# Side-chain choices in a minibinder for a BON domain protein

An arginine projecting from a helix marked the binding site on the target, a BON domain-containing protein from Gammaproteobacteria. Several parts of a 65-residue minibinder gathered around it, while the binder's second strand paired with a target strand. All structures and binding effects were predicted from computer models, not measured.

Target sequence: MSPLRLVLLLSAALSLNACTSLINAVTSEAIEPDPSETSIGTDIDDWQMATMIGVNIKKASAQLANSHINVNTYNKVVLLTGEVANSELRALAGTTARNYKGVRQVYNELKLQGSSSLLARTNDSWLTSKVKGKLLADQAIDSSEIEVVTEGGIVYLMGIVSRTSADQATAVTSHTGGVVKVVRVFEYLD

Starting binder sequence: MKNRYFDVEILEKDPDGKKWYPLSFAVGGKNIVKPDDTLEEAKKRIEEDYRKQDEIKILDFKEVK

The two are predicted to dock like this:
Amino acid sequence: MSPLRLVLLLSAALSLNACTSLINAVTSEAIEPDPSETSIGTDIDDWQMATMIGVNIKKASAQLANSHINVNTYNKVVLLTGEVANSELRALAGTTARNYKGVRQVYNELKLQGSSSLLARTNDSWLTSKVKGKLLADQAIDSSEIEVVTEGGIVYLMGIVSRTSADQATAVTSHTGGVVKVVRVFEYLD
Amino acid sequence: MKNRYFDVEILEKDPDGKKWYPLSFAVGGKNIVKPDDTLEEAKKRIEEDYRKQDEIKILDFKEVK
Repeated sequence: MSPLRLVLLLSAALSLNACTSLINAVTSEAIEPDPSETSIGTDIDDWQMATMIGVNIKKASAQLANSHINVNTYNKVVLLTGEVANSELRALAGTTARNYKGVRQVYNELKLQGSSSLLARTNDSWLTSKVKGKLLADQAIDSSEIEVVTEGGIVYLMGIVSRTSADQATAVTSHTGGVVKVVRVFEYLD
Repeated sequence: MKNRYFDVEILEKDPDGKKWYPLSFAVGGKNIVKPDDTLEEAKKRIEEDYRKQDEIKILDFKEVK
């Protein structure tokens, strides 16, 4: 009465129901989501976009493949940071990122080599941690909605936030020791 | 406070030369601006530093506390 084929069909049906349940759990609240309120959904798409753009940049040129390049994406807005050898490589990286399907905007903040040393890279890691800690500690800031990117003492703040939250995050970040400049890469709710 | 801070709004030219995009930033003066700079001197230094690798137009420049 319990043939192996019946068990396999029942397992396939359960697997389909589990996939449907997972999709429903993800989509039951998100059928008509407010994108400003659901950063988790944009994080998944943004992670894939950032990864694929990074791959495409490395494929565009051997020199780019050997460059220090970070790709960060928030709600399909792309930020390029790091160092490249010359302005032609910087332009190639930006064009490569802009050509990826679904990109809304590219901020090409790559630096030309010679102004970023090994010492500056060390300071950036500590600086990122310090800024993230200060933003997390400030209850007026929804730090979960803010991506912090640090390069060469420059801090880039990305996210979908209120202007009040952005102003407070900028003030906290700009007054953090070691920060030279704070770039606002926000989209505003208000 | 001894550090000077500036809010700056610019248009920055895309490196491929075709489009301009807006940027807004706050910058501390410690490594770029001297403590006794006038506002115009501070603006010039920040503009010169930015133009080392980017073509920009400054739309607004003000000192903040």

## The paired strands and the binder's tail

The first candidate changed binder alanine 26 to valine. The alanine shared backbone hydrogen bonding with target Val182. With this mutation introduced, the predicted verdict was a large improvement over the start, and it was kept. Val26 preserved the pairing and also rested against target Thr170 and Ser174, probably filling space that alanine left empty. The backbone of binder Lys65 gained a hydrogen bond to target His175.

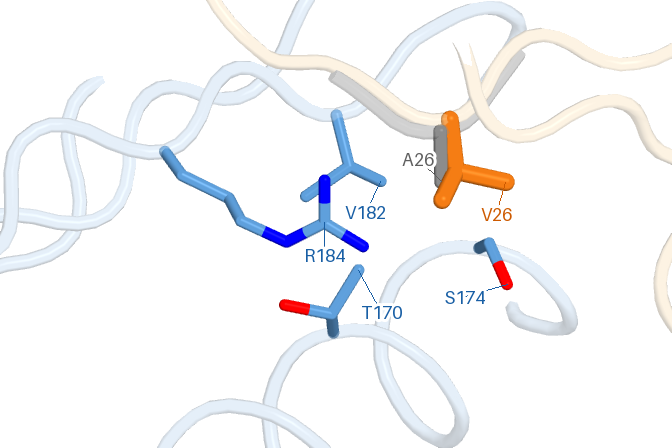
Alanine 26 to valine, with the old side chain gray, the new one orange, and target Thr170, Ser174, Val182 and Arg184 blue. Here and below, any dashes link polar atoms that lie close in one sampled model; the text counts only contacts that most of the models share.

Next came binder glycine 28 to asparagine, where the backbone paired with target Val180. In the model this seemed to help binding, and it was carried forward. Asn28 paired just as glycine had. Elsewhere, binder Asp54 gained a salt bridge to target Lys111, and binder Ile32 left target Leu118. These contacts did not clearly explain the gain.

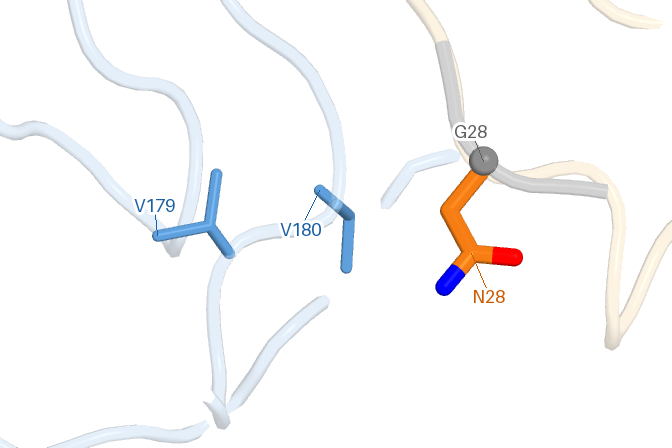
Glycine 28 to asparagine, beside target Val179 and Val180.

Binder valine 26 to isoleucine enlarged the side chain lying against target Thr170 and Ser174. Predicted binding was on par with that of the best design so far, so valine stayed. Isoleucine touched the same residues, suggesting that either branched side chain fitted.

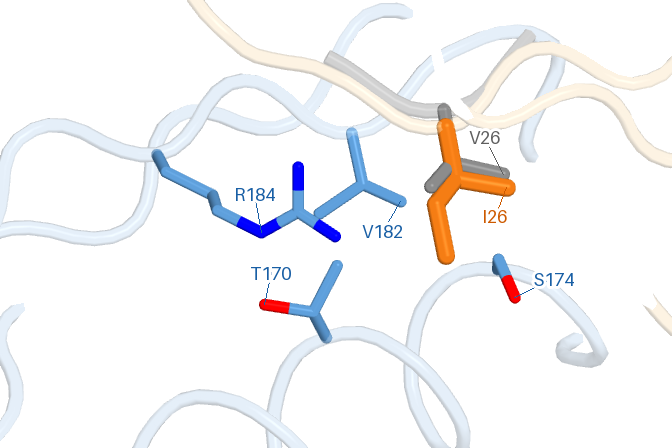
Valine 26 to isoleucine, near target Thr170, Ser174 and Val182.

Binder lysine 65 to isoleucine altered the terminal residue, whose backbone bonded to target His175. Applied to the best design so far, it was computed to be neutral and was set aside. The bond survived, as might be expected of a backbone contact.

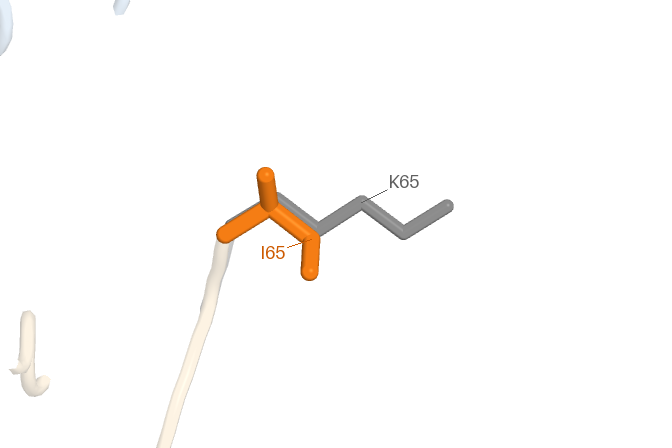
Lysine 65 to isoleucine, with no target residue near enough to draw.

## The target's helix and neighboring contacts

Glutamine 53 to phenylalanine, in the binder's helix, replaced a residue that lay against target Lys111 and hydrogen-bonded to the backbone of target Leu112. The predicted verdict was impairment, and glutamine stayed. Phe53 only grazed target Arg90 and Gln113, probably because its bulky ring could not replace the polar bond. Binder Tyr21 also lost its hydrogen bond to target Glu109.

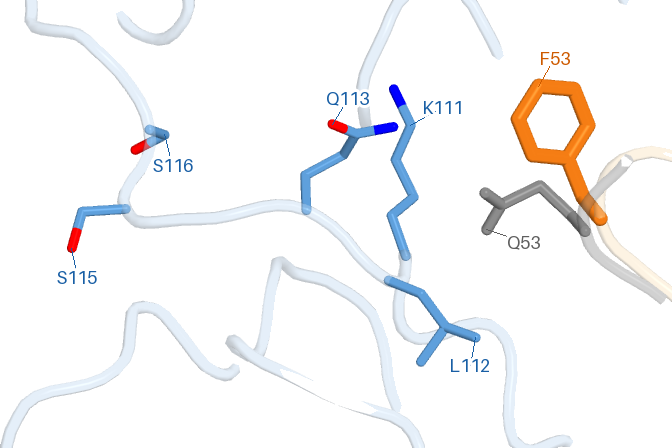
Glutamine 53 to phenylalanine, near target Lys111, Leu112 and Gln113.

Another candidate combined binder glutamate 12 to glutamine with glycine 17 to threonine. Glu12 formed a salt bridge with target Arg90 but sat near the like charge of target Glu109; Gly17 had no lasting partner. The pair seemed to help predicted binding, and both were kept. Gln12 gave up the bridge and hydrogen-bonded to Glu109, while Thr17 leaned on target Arg98, although some contacts elsewhere lapsed. Relieved repulsion or added packing could have contributed, but neither mutation was tested alone.

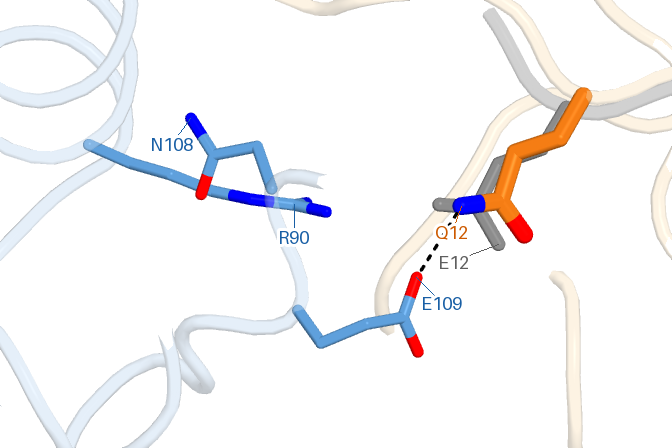
Glutamate 12 to glutamine, beside target Arg90, Asn108 and Glu109.

Binder aspartate 16 to leucine changed a loop residue nestled against Ala91, Gly94 and Thr95 of the target's helix. It hydrogen-bonded to Thr95 and formed a salt bridge with target Arg98. Predicted binding was worse than that of the best design so far, and leucine was dropped. Leu16 touched only Ala91, and neighboring binder Pro15 lost its packing. A nonpolar side chain apparently could not anchor this loop.

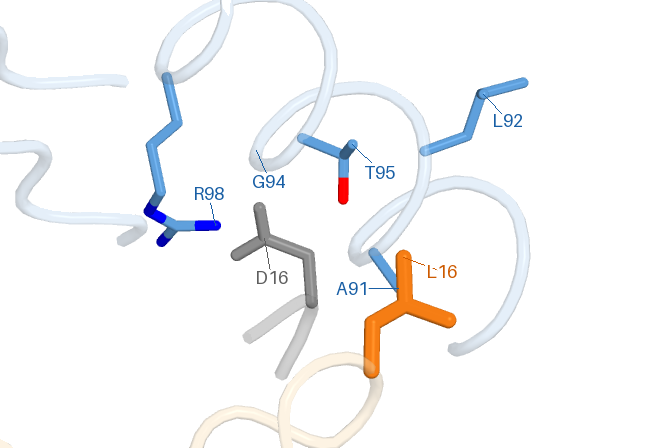
Aspartate 16 to leucine, near target Ala91, Thr95 and Arg98.

Binder proline 22 to aspartate changed a second-strand residue that merely brushed target Tyr107. Applied to the best design so far, it was predicted to be neutral and was not kept. Asp22 remained equally peripheral, which likely explained the result.

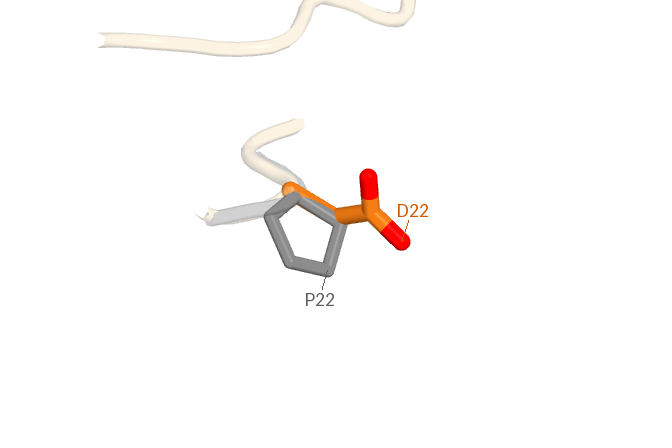
Proline 22 to aspartate, with no target residue within drawing range.

Binder valine 26 to isoleucine was then paired with aspartate 54 to glutamine. Val26 touched target Thr170 and Ser174, and Asp54 formed a salt bridge with target Arg90. The computed verdict was essentially no change, and neither was adopted. Ile26 kept its contacts, whereas Gln54 only skimmed target Arg90 and Asn108, suggesting that the bridge was dispensable.

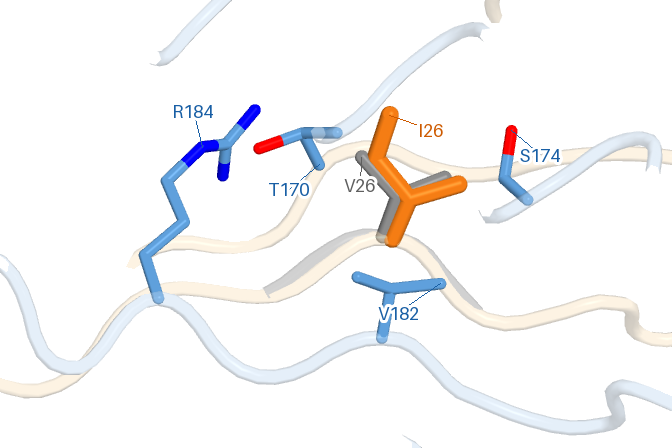
Valine 26 to isoleucine in the paired candidate, near target Thr170, Ser174 and Val182.

Binder glutamine 53 to aspartate shortened a residue that touched target Lys111 and hydrogen-bonded to target Arg90, Leu112 and Ser115. It seemed neutral for modelled binding, so glutamine remained. Asp53 kept all these contacts. Compared with phenylalanine, this suggested that hydrogen bonding mattered more than exact length or charge.

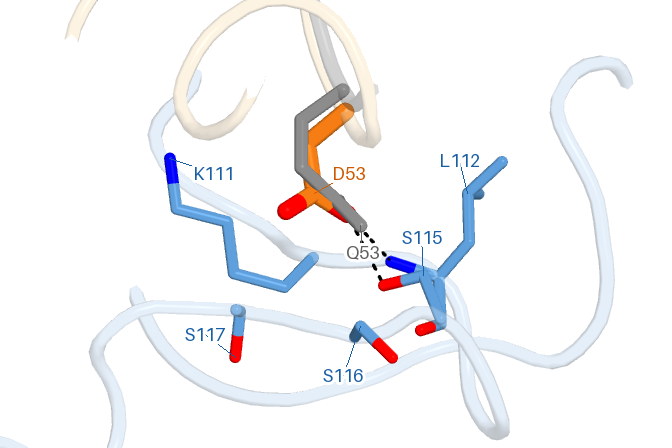
Glutamine 53 to aspartate, beside target Lys111, Leu112 and Ser115.

Binder aspartate 54 to arginine reversed the charge paired with target Arg90. Predicted binding roughly matched that of the best design so far, which stood. Arg54 sat near a like charge but hydrogen-bonded to the backbone of target Asn108, perhaps offsetting the repulsion.

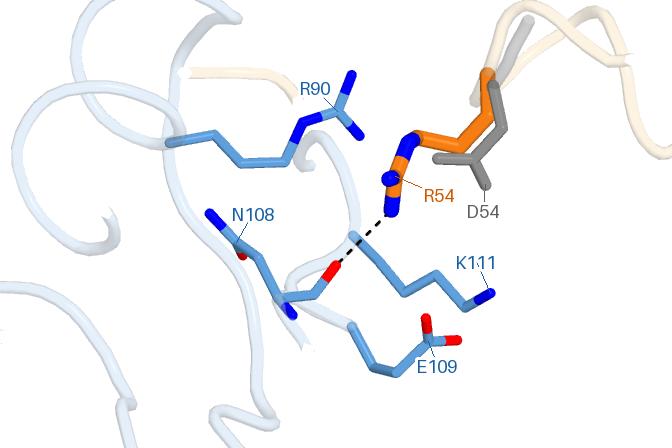
Aspartate 54 to arginine, near target Arg90, Asn108 and Glu109.

## The binder's loops and strands

Binder aspartate 16 to histidine again replaced the partner of target Thr95 and Arg98. Applied to the best design so far, it disfavored predicted binding and was discarded. His16 still hydrogen-bonded to Thr95 but formed no salt bridge, and binder Thr17 lost contact with Arg98. Polarity alone seemed insufficient without aspartate's charge and small size.

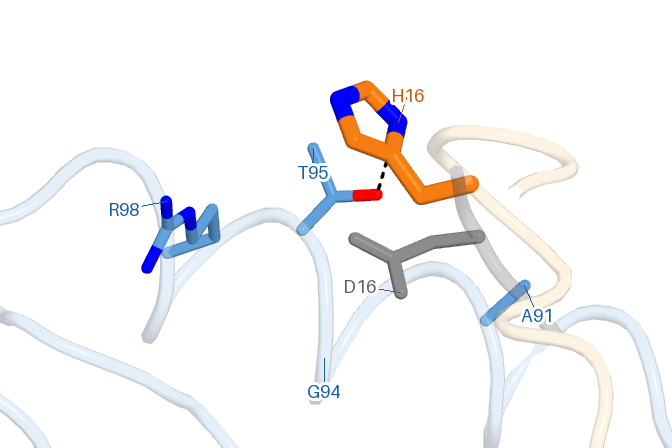
Aspartate 16 to histidine, beside target Ala91, Gly94, Thr95 and Arg98.

Binder aspartate 14 to glutamate came with aspartate 54 to leucine. The original residues formed salt bridges with target Arg98 and Arg90, respectively. With both introduced, the predicted verdict was no appreciable change, and neither was retained. Glu14 bridged to Arg90 instead, and Leu54 lay against that arginine, while binder Pro15 lost its packing. Gains and losses may have balanced.

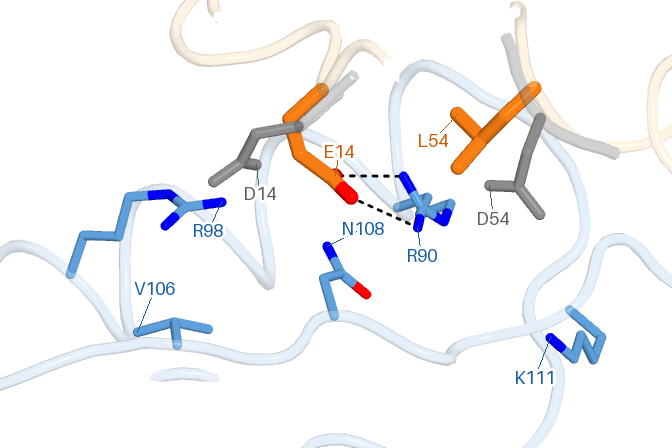
Aspartate 14 to glutamate and aspartate 54 to leucine, near target Arg90, Arg98 and Asn108.

Binder valine 26 to histidine placed a ring where valine met target Thr170 and Ser174. This seemed to hurt predicted binding greatly, and valine stayed. His26 kept the same partners and backbone pairing, so contacts alone did not explain the loss. The larger, polar ring probably fitted poorly in a space that accepted valine and isoleucine.

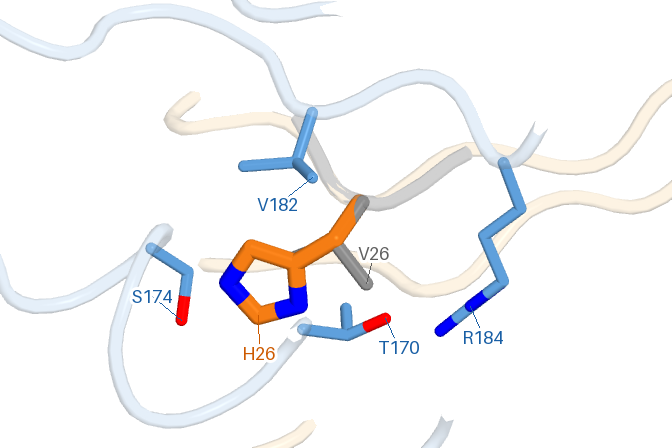
Valine 26 to histidine, near target Thr170, Ser174 and Val182.

Binder aspartate 16 to tyrosine was combined with glutamine 53 to phenylalanine. Asp16 bonded to target Thr95 and Arg98, and Gln53 to target Arg90, Leu112 and Ser115. Predicted binding was far worse than that of the best design so far, and both were rejected. Tyr16 touched Thr95 and Arg98 and hydrogen-bonded to target Asn99, but lacked the salt bridge. Phe53 met Leu112 and Ser115 without hydrogen bonds. Aromatic packing apparently compensated poorly for the lost polar contacts, although tyrosine was never tested alone.

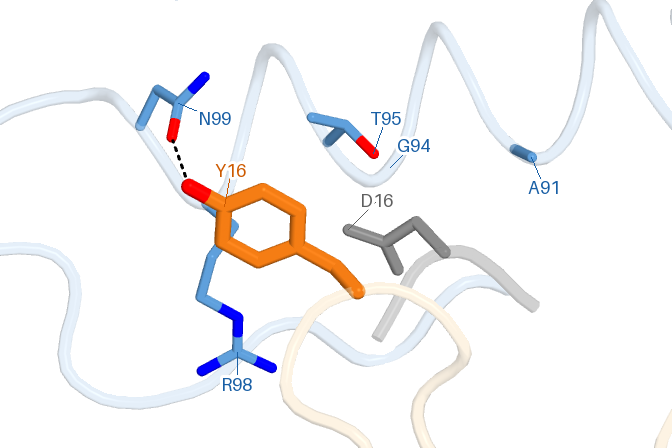
Aspartate 16 to tyrosine, beside target Thr95, Arg98 and Asn99.

## The whole interface

The best design overall carried glutamate 12 to glutamine, glycine 17 to threonine, alanine 26 to valine and glycine 28 to asparagine. Its interface was modelled with confidence, and its predicted binding was far better than that of the start.

Final binder sequence: MKNRYFDVEILQKDPDTKKWYPLSFVVNGKNIVKPDDTLEEAKKRIEEDYRKQDEIKILDFKEVK

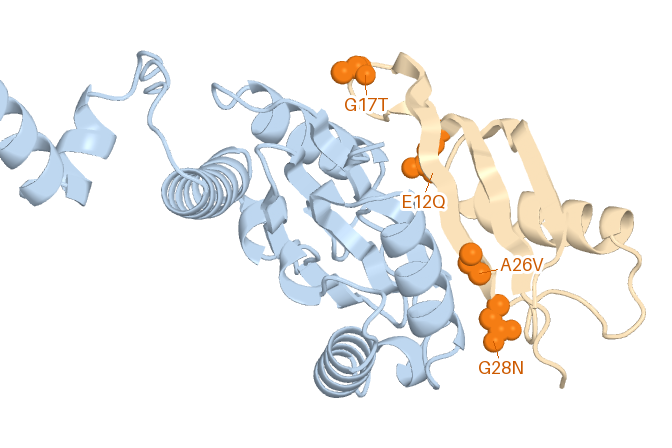
The final complex, with the target pale blue, the binder pale orange and the mutated side chains as orange spheres.

The predictions favored a binder strand paired with target Val180, Val182 and Arg184, with binder Tyr21, Leu23 and Phe25 covering target Tyr107 and Val183. On that strand they preferred valine or isoleucine at position 26 and asparagine over glycine at 28. Elsewhere in the binder they favored aspartate at 16, hydrogen-bonding glutamine or aspartate at 53, and Gln12 together with Thr17. Binder positions 22, 54 and 65 tolerated the replacements tried. The choices they disfavored were alanine or histidine at 26, phenylalanine at 53, and bulkier side chains lacking a negative charge at 16.